# Designing a minibinder for a Desulfonatronum methyltransferase

An arginine, long and positively charged, sits beside a cysteine on one helix of this site, near a second helix whose exposed face is rich in alanine. The target is a class I SAM-dependent methyltransferase from Desulfonatronum, possibly just one domain of it, and the binder has 90 residues. All structures and effects here come from comparing computer predictions, not from measurements.

Target sequence: MDTTAFLAALKTVFSVQEMTKPTDFRFDPLPNVQGKTAPKVQRLLQLGVRCLPPEECYFEVGTFQGKTLISAALFNEDKHLAACDDFSEFTDNPEQALDVLRRNISRHCPPHQCIDFHMADFRRVLREGRLSKPIGFYFNDGAHDYANQFDGMTHVEDHLADEALVLVDDWRFTPDSRSQARQATLDAIARSKRKWELIYELPARFNGDAAMWWNGLGLLRTWVSSLSA

Starting binder: MEEISPAEAEEVISNFLEFLKELAKSAAEKGTAKQAIDIAKDVLEILLDKYELTEDEARRLEKAFDSFTAEVRRNARRRRRRRRRRRRRR

The two are predicted to dock like this:
Amino acid sequence: MDTTAFLAALKTVFSVQEMTKPTDFRFDPLPNVQGKTAPKVQRLLQLGVRCLPPEECYFEVGTFQGKTLISAALFNEDKHLAACDDFSEFTDNPEQALDVLRRNISRHCPPHQCIDFHMADFRRVLREGRLSKPIGFYFNDGAHDYANQFDGMTHVEDHLADEALVLVDDWRFTPDSRSQARQATLDAIARSKRKWELIYELPARFNGDAAMWWNGLGLLRTWVSSLSA
Amino acid sequence: MEEISPAEAEEVISNFLEFLKELAKSAAEKGTAKQAIDIAKDVLEILLDKYELTEDEARRLEKAFDSFTAEVRRNARRRRRRRRRRRRRR
């Protein structure tokens, strides 16, 4: 993925002030899909998928009812999206959760759009080679405990494209030592053979901040050592 | 849709021109002309939807996009000619 082109687009769509201030205009394109996200997050996901080349895919961990996945899919009919969820965190009826997800995709996405959902743990999806393309854009939105977040970074590493964009949810509103997603991500990339850059820490004023970046996002890029970044 | 002053609209147009210049340079270096045009069109549509622009201001953004598209396509043709010359020399 061309992360330089994505960053140029992001800076054009979002002013510097908008990166750190509440949105005056909070249009949710998916009001009938339940999910924990904000309009700024939805637009960032859509724009990131737009920047994918045809030989790469988007991969999301933590799909739930599909609000973030479908947001990423909006206006991206020619892009390949993949996602996984085992529904262990939010429900004791995973078949009903899967039915809700499939209905939401069917209602909002054209039938020819390539959206590959895997009802399984992300470690299993990756280990079994279920993704047909290298990941150009990764969204780690799984369980927020340290071990899940750390594994989410380490297990995906060999499946990333040579240059890739990475987004991590639950980054919190400041460099918060209580954010296990942030700490696990920093620990994982410090051990990586890849090159990493933390581009933005996108804030929230509080958890669930719909006018900002919901629970905060870590935006990173990564590349293999043989590439000049 | 957000109301903006003429000065703010000028800044939006200037920032879009700077973005197109950077994107055209990246597309020429990486050979990603079609993807660059698709990204630029998406950003154009977002800006036209985001701001309450005058007809003149919207036309200036659209003209900038059209000029960019022509430049990126022209650069892609030059890149294909250079690759054909390299293969012939082998």
């Amino acid at each position: 993925m061309d992360t330089t082109a994505f960053l140029a687009a992001l800076k054009t769509v979002f002013s510097v002030q908008e990166m750190t201030k509440p949105t005056d205009f909070r249009f949710d394109p998916l009001p009938n899909v339940q999910g924990k996200t904000a309009p700024k997050v939805q637009r960032l996901l859509q724009l990131g998928v737009r920047c994918l080349p045809p030989e790469e895919c988007y991969f999301e961990v933590g799909t739930f009812q599909g609000k973030t996945l479908i947001s990423a899919a909006l206006f991206n009919e020619d892009k390949h999206l993949a996602a996984c969820d085992d529904f262990s965190e939010f429900t004791d009826n995973p078949e009903q959760a899967l039915d809700v997800l499939r209905r939401n995709i069917s209602r909002h996405c054209p039938p020819h759009q390539c959206i590959d959902f895997h009802m399984a743990d992300f470690r299993r999806v990756l280990r079994e080679g279920r993704l047909s393309k290298p990941i150009g854009f990764y969204f780690n939105d799984g369980a927020h405990d340290y071990a899940n977040q750390f594994d989410g970074m380490t297990h995906v590493e060999d499946h990333l494209a040579d240059e890739a964009l990475v987004l991590v949810d639950d980054w919190r509103f400041t460099p918060d030592s209580r954010s296990q997603a942030r700490q696990a991500t920093l620990d994982a990339i410090a051990r990586s053979k890849r090159k990493w850059e933390l581009i933005y820490e996108l804030p929230a004023r509080f958890n669930g901040d719909a006018a900002m970046w919901w629970n905060g996002l870590g935006l990173l890029r990564t590349w293999v050592s043989s590439l000049s970044a | 849709m957000e109301e903006i002053s003429p000065a703010e609209a000028e800044e939006v147009i200037s920032n879009f021109l700077e973005f197109l210049k950077e994107l055209a340079k990246s597309a020429a270096e990486k050979g990603t002309a079609k993807q660059a045009i698709d990204i630029a069109k998406d950003v154009l549509e977002i800006l036209l939807d985001k701001y309450e622009l005058t007809e003149d201001e919207a036309r200036r953004l659209e003209k900038a996009f059209d000029s960019f598209t022509a430049e990126v396509r022209r650069n892609a043709r030059r890149r294909r000619r250079r690759r054909r010359r390299r293969r012939r020399r082998r």

At the start, binder helix 1 lies along the target's Ala5, Ala8, Ala9 and Thr12, while helix 2 reaches from Val13 to Arg50 and Cys51. Each mutant makes one substitution in the best design so far and is compared with it.

## The binder's opening loop

What does p.Ser5Thr do in the loop before helix 1? The mutant ranks about level with the starting design, which is kept. Threonine retains the hydroxyl and adds a methyl group, but neither residue makes steady contact with the target.

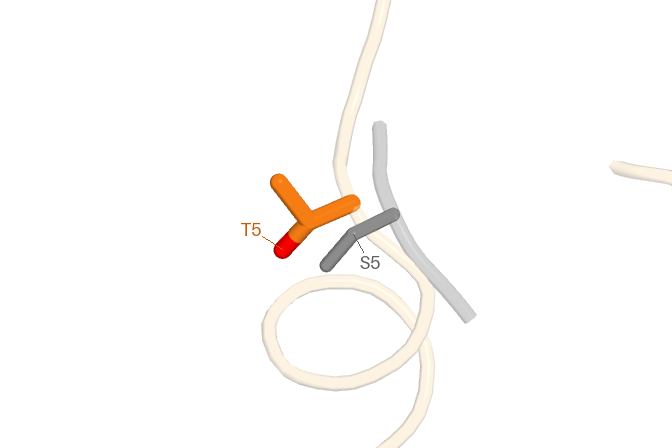
Close-up of p.Ser5Thr, with no target residue near enough to draw; close-ups show the old side chain in gray, the new one in orange and target residues in blue. The close-ups each come from a single predicted structure, whose polar contacts are dashed; the text goes by what most predictions agree on, which may be fewer bonds.

## The alanine face and its edge

How does p.Glu22Val fare in helix 1? Computed binding goes up, and this becomes the best design so far. Glutamate only grazes the target's Ala8, whereas valine rests against it. An alanine methyl offers nothing to a charge, so a compact nonpolar partner probably suits it better. Elsewhere, binder Asp38 gains a backbone hydrogen bond with target Arg50, and binder Ile46 loses touch with target Arg43.

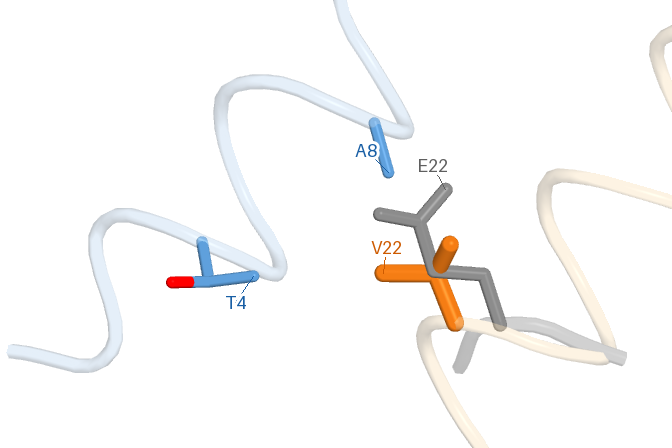
The binder's p.Glu22Val substitution beside target Thr4 and Ala8.

What happens with p.Lys50Trp in helix 2? The predicted effect is negative, so lysine stays. The binder's Lys50 donates a hydrogen bond to the backbone of target Val13 and forms a salt bridge with target Glu18. Tryptophan instead lies against the target's Val13, Phe14 and Arg43 and hydrogen-bonds to its Gln46. The binder shifts, and its Tyr51 takes over the bond to Val13. The added surface apparently fails to make up for the lost charge pair and the altered pose.

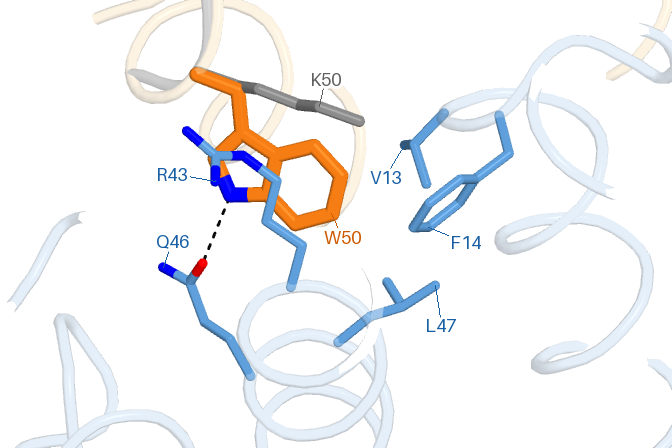
The p.Lys50Trp substitution with target Val13, Phe14, Arg43, Gln46 and Leu47, the old binder superimposed on the new pose.

Back in helix 1, what is the effect of p.Leu23Phe? This mutant ranks far lower and is dropped. Leucine only skims the target's Ala5 in this design, and phenylalanine presses against it, while the backbone bond between binder Asp38 and target Arg50 disappears. These contacts hardly explain so large a fall. One possibility is crowding, since the new ring is one helical turn from the binder's Phe19.

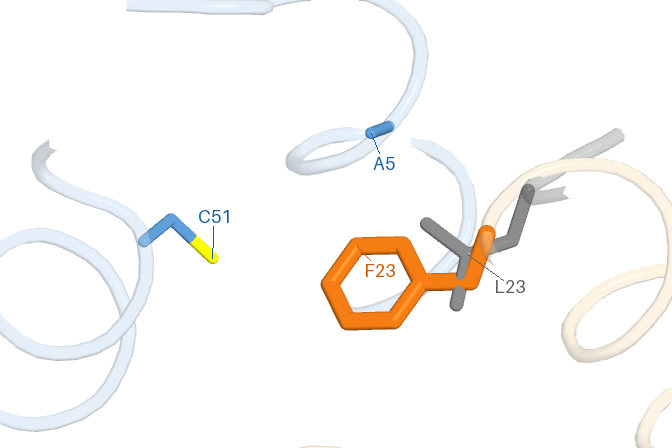
The p.Leu23Phe substitution near target Ala5 and Cys51.

Does p.Val22Ile make a difference? Computed binding is essentially unchanged, and valine is retained. Isoleucine keeps the contact with target Ala8 and also reaches Thr4. Binder Asp42 gains a salt bridge with target Arg50 as binder Asp38 loses its backbone bond there. Either branched nonpolar residue seems adequate at this position.

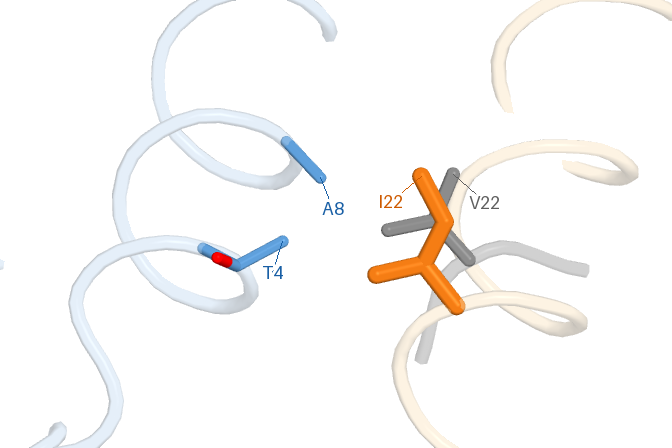
The p.Val22Ile substitution facing target Thr4 and Ala8.

Where does p.Phe19Met leave the design? It ranks higher, and methionine is carried forward. In the best design so far, Phe19 contacts the target's Ala8 and Ala9, and methionine covers these along with Thr12. A flexible, unbranched chain may follow this surface more closely than a rigid ring can.

The surroundings adjust too. Binder Asn15 gains a backbone hydrogen bond with target Thr12, Val22 reaches target Thr4, and Asp42 pairs with target Arg50. Binder Lys30 no longer leans on target Asp2, and Asp38 gives up its backbone bond with Arg50.

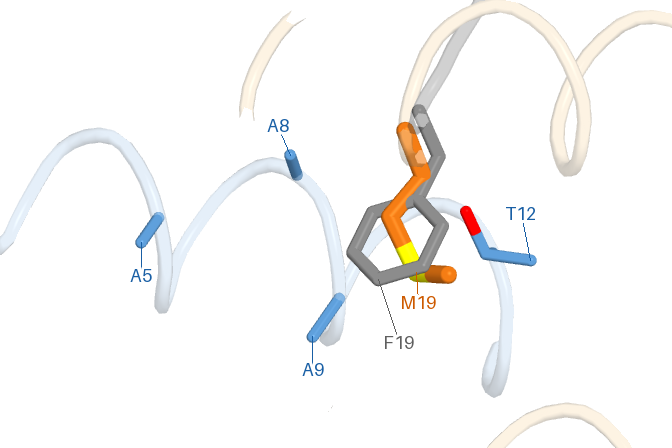
The p.Phe19Met substitution among target Ala5, Ala8, Ala9 and Thr12.

With Met19 in place, what does p.Leu23Phe do? The predicted effect is neutral, so Leu23 remains. Both side chains sit against the target's Ala5. The same substitution was very costly alongside Phe19, and position 19 is the only sequence difference between the two backgrounds. This fits the idea that methionine leaves room for a nearby ring, although the contacts do not establish it.

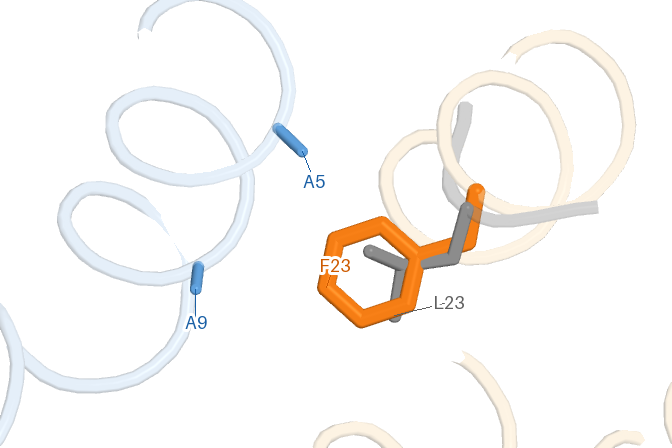
The p.Leu23Phe substitution in the Met19 design, with target Ala5 and Ala9.

How does p.Met19Ser compare? Computed binding goes down, and methionine is kept. Serine still touches the target's Ala8 and forms hydrogen bonds with the Ala8 backbone and with Thr12. However, it gives up methionine's nonpolar contact with Ala9 and Thr12, and binder Asn15 loses its backbone bond to Thr12. Covering this patch seems to be worth more than hydrogen bonds, which water could also supply.

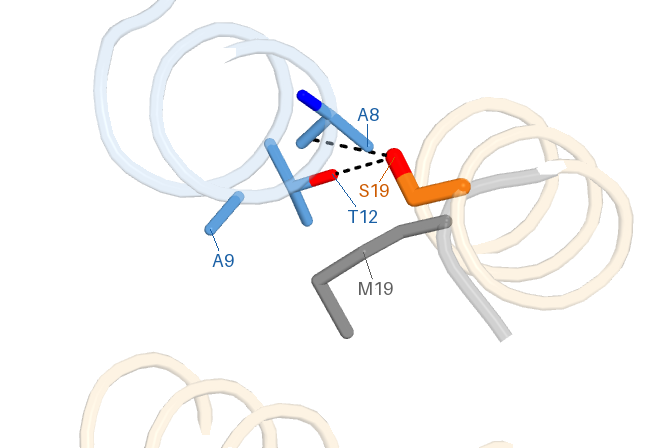
The p.Met19Ser substitution opposite target Ala8, Ala9 and Thr12.

## Between the target's helices

What follows from p.Ile39Tyr in helix 2? The mutant ranks lower and is set aside. Isoleucine rests on the target's Cys51. Tyrosine keeps that contact, extends to target Ala9 and Arg50, and hydrogen-bonds to the backbone of target Leu47. Meanwhile, binder Gln35 loses its hydrogen bond to the Cys51 backbone. The ring may be too bulky to settle here without disturbing its neighbors, despite touching more of the target.

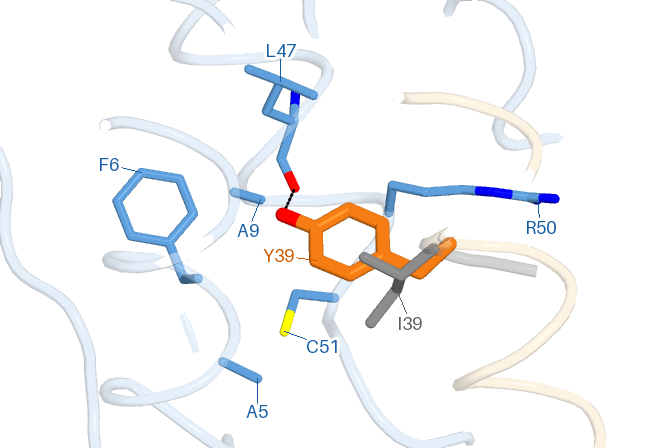
The p.Ile39Tyr substitution with target Ala5, Phe6, Ala9, Leu47, Arg50 and Cys51.

And what of p.Met19Ile in helix 1? The predicted effect is strongly negative, and Met19 stays. Methionine spans the target's Ala8, Ala9 and Thr12, but the isoleucine mutant has no reliable placement on the target, so its contacts cannot be interpreted. Nonpolar character alone appears insufficient. Isoleucine branches next to the backbone, which might obstruct a close approach that methionine, phenylalanine and serine all allow.

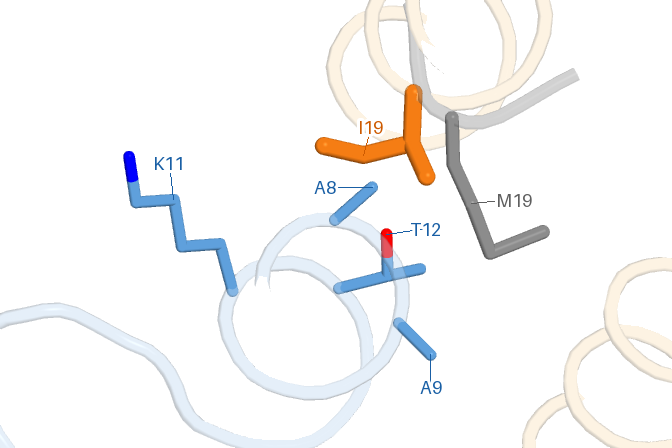
The p.Met19Ile substitution with target Ala8, Ala9, Lys11 and Thr12.

## Beside the target's arginine

What does p.Asp42Phe bring to helix 2? Computed binding rises, making this the best design so far. Aspartate touches the target's Arg50 and forms a salt bridge with it. Phenylalanine lies across the target's Gln46, Leu47 and Arg50, where a ring can cover both the leucine and the hydrocarbon portions of the long polar side chains. Binder Asp38, one turn away, now supplies the salt bridge to Arg50. The gain plausibly comes from burying more surface while the arginine still has a charged partner.

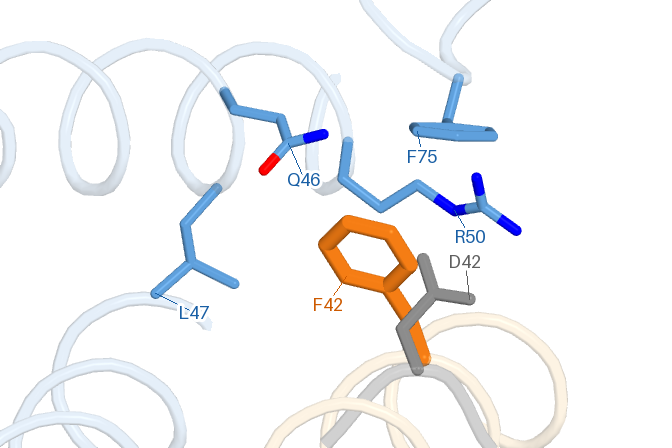
The p.Asp42Phe substitution near target Gln46, Leu47, Arg50 and Phe75.

## Opposite the target's Ala5

How does the design respond to p.Leu23Val? Its rank barely moves, and leucine is kept. Valine, like leucine, contacts the target's Ala5. The hydrogen bonds from binder Asn15 to target Thr12 and from binder Gln35 to target Cys51 both vanish without evident cost. Their loss in the Ser19 and Tyr39 mutants is therefore unlikely to be the whole explanation for those results.

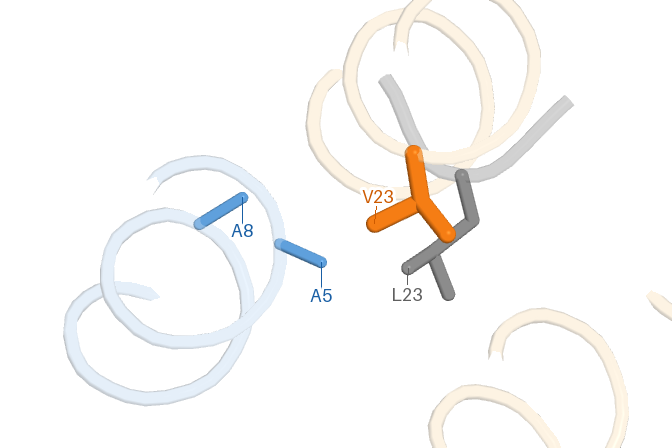
The p.Leu23Val substitution beside target Ala5 and Ala8.

## Around the binder's second and third helices

Does p.Arg79Tyr in helix 3 change anything? The predicted effect is negligible, and arginine remains. A positive charge gives way to an aromatic ring, but neither side chain has a lasting contact with the target.

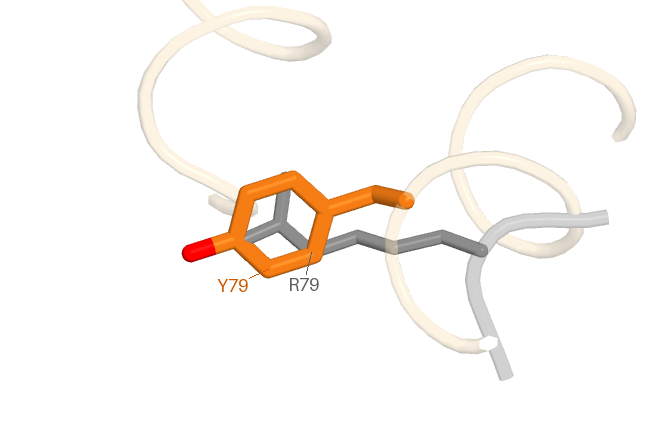
The p.Arg79Tyr substitution, with no target residue close enough to show.

What about p.Glu52Asp, in the loop after helix 2? The two designs rank about equally, so Glu52 stays. The side chain becomes shorter and keeps its charge, and neither version engages the target consistently.

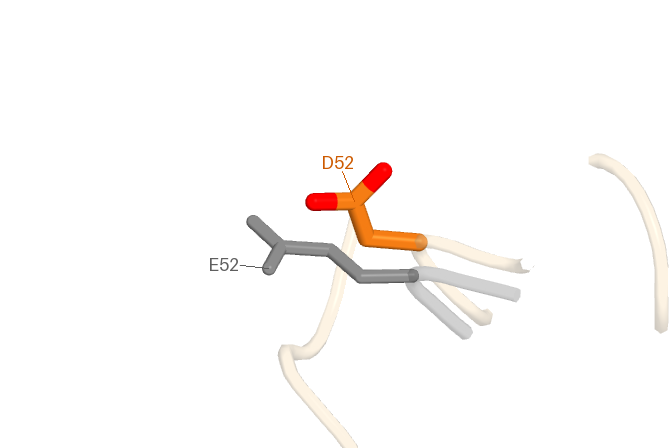
The p.Glu52Asp substitution, with no target residue within drawing range.

How does p.Glu45Asp fare within helix 2? Computed binding holds steady, and glutamate is retained. Although the adjacent binder Ile46 meets the target, neither acid at position 45 does so steadily. Belonging to an interface helix does not place a side chain in the interface.

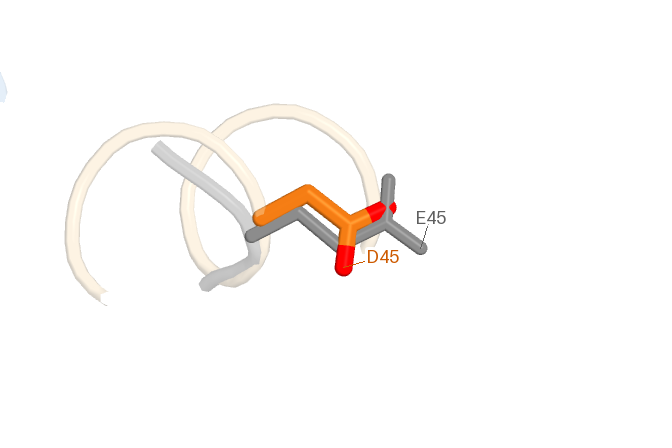
The p.Glu45Asp substitution, with no target residue near enough to appear.

## The interface as a whole

The best design overall carries p.Phe19Met/p.Glu22Val/p.Asp42Phe. It ranks far higher than the starting binder, and its interface is predicted with confidence.

Final binder: MEEISPAEAEEVISNFLEMLKVLAKSAAEKGTAKQAIDIAKFVLEILLDKYELTEDEARRLEKAFDSFTAEVRRNARRRRRRRRRRRRRR

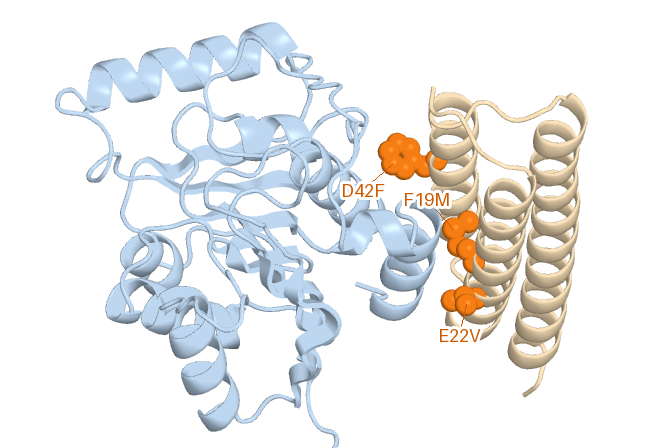
The whole final complex, with the target pale blue, the binder pale orange and the side chains that differ from the start as orange spheres.

The predictions favor well-fitted nonpolar side chains over the target's alanine face. Binder position 19 is especially selective, preferring flexible methionine across Ala8, Ala9 and Thr12. Position 22 takes valine or isoleucine against Ala8. With Met19 present, position 23 accepts leucine, valine or phenylalanine against Ala5.

On helix 2, the predictions favor phenylalanine at 42 over the target's Gln46, Leu47 and Arg50, with binder Asp38 available to pair with the arginine. They also favor keeping Ile39 against target Cys51 and Lys50 near target Glu18. Binder Val43 and Ile46 cover target Val13, and Ser26 and Lys30 meet target Asp2, though none of these is tested by substitution.

The choices to avoid, according to the predictions, are serine and especially isoleucine at binder position 19, glutamate at 22, phenylalanine at both 19 and 23 together, tyrosine at 39 and tryptophan at 50. Extra contacts do not guarantee a higher rank, and the substitutions tried away from the interface leave computed binding about where it was.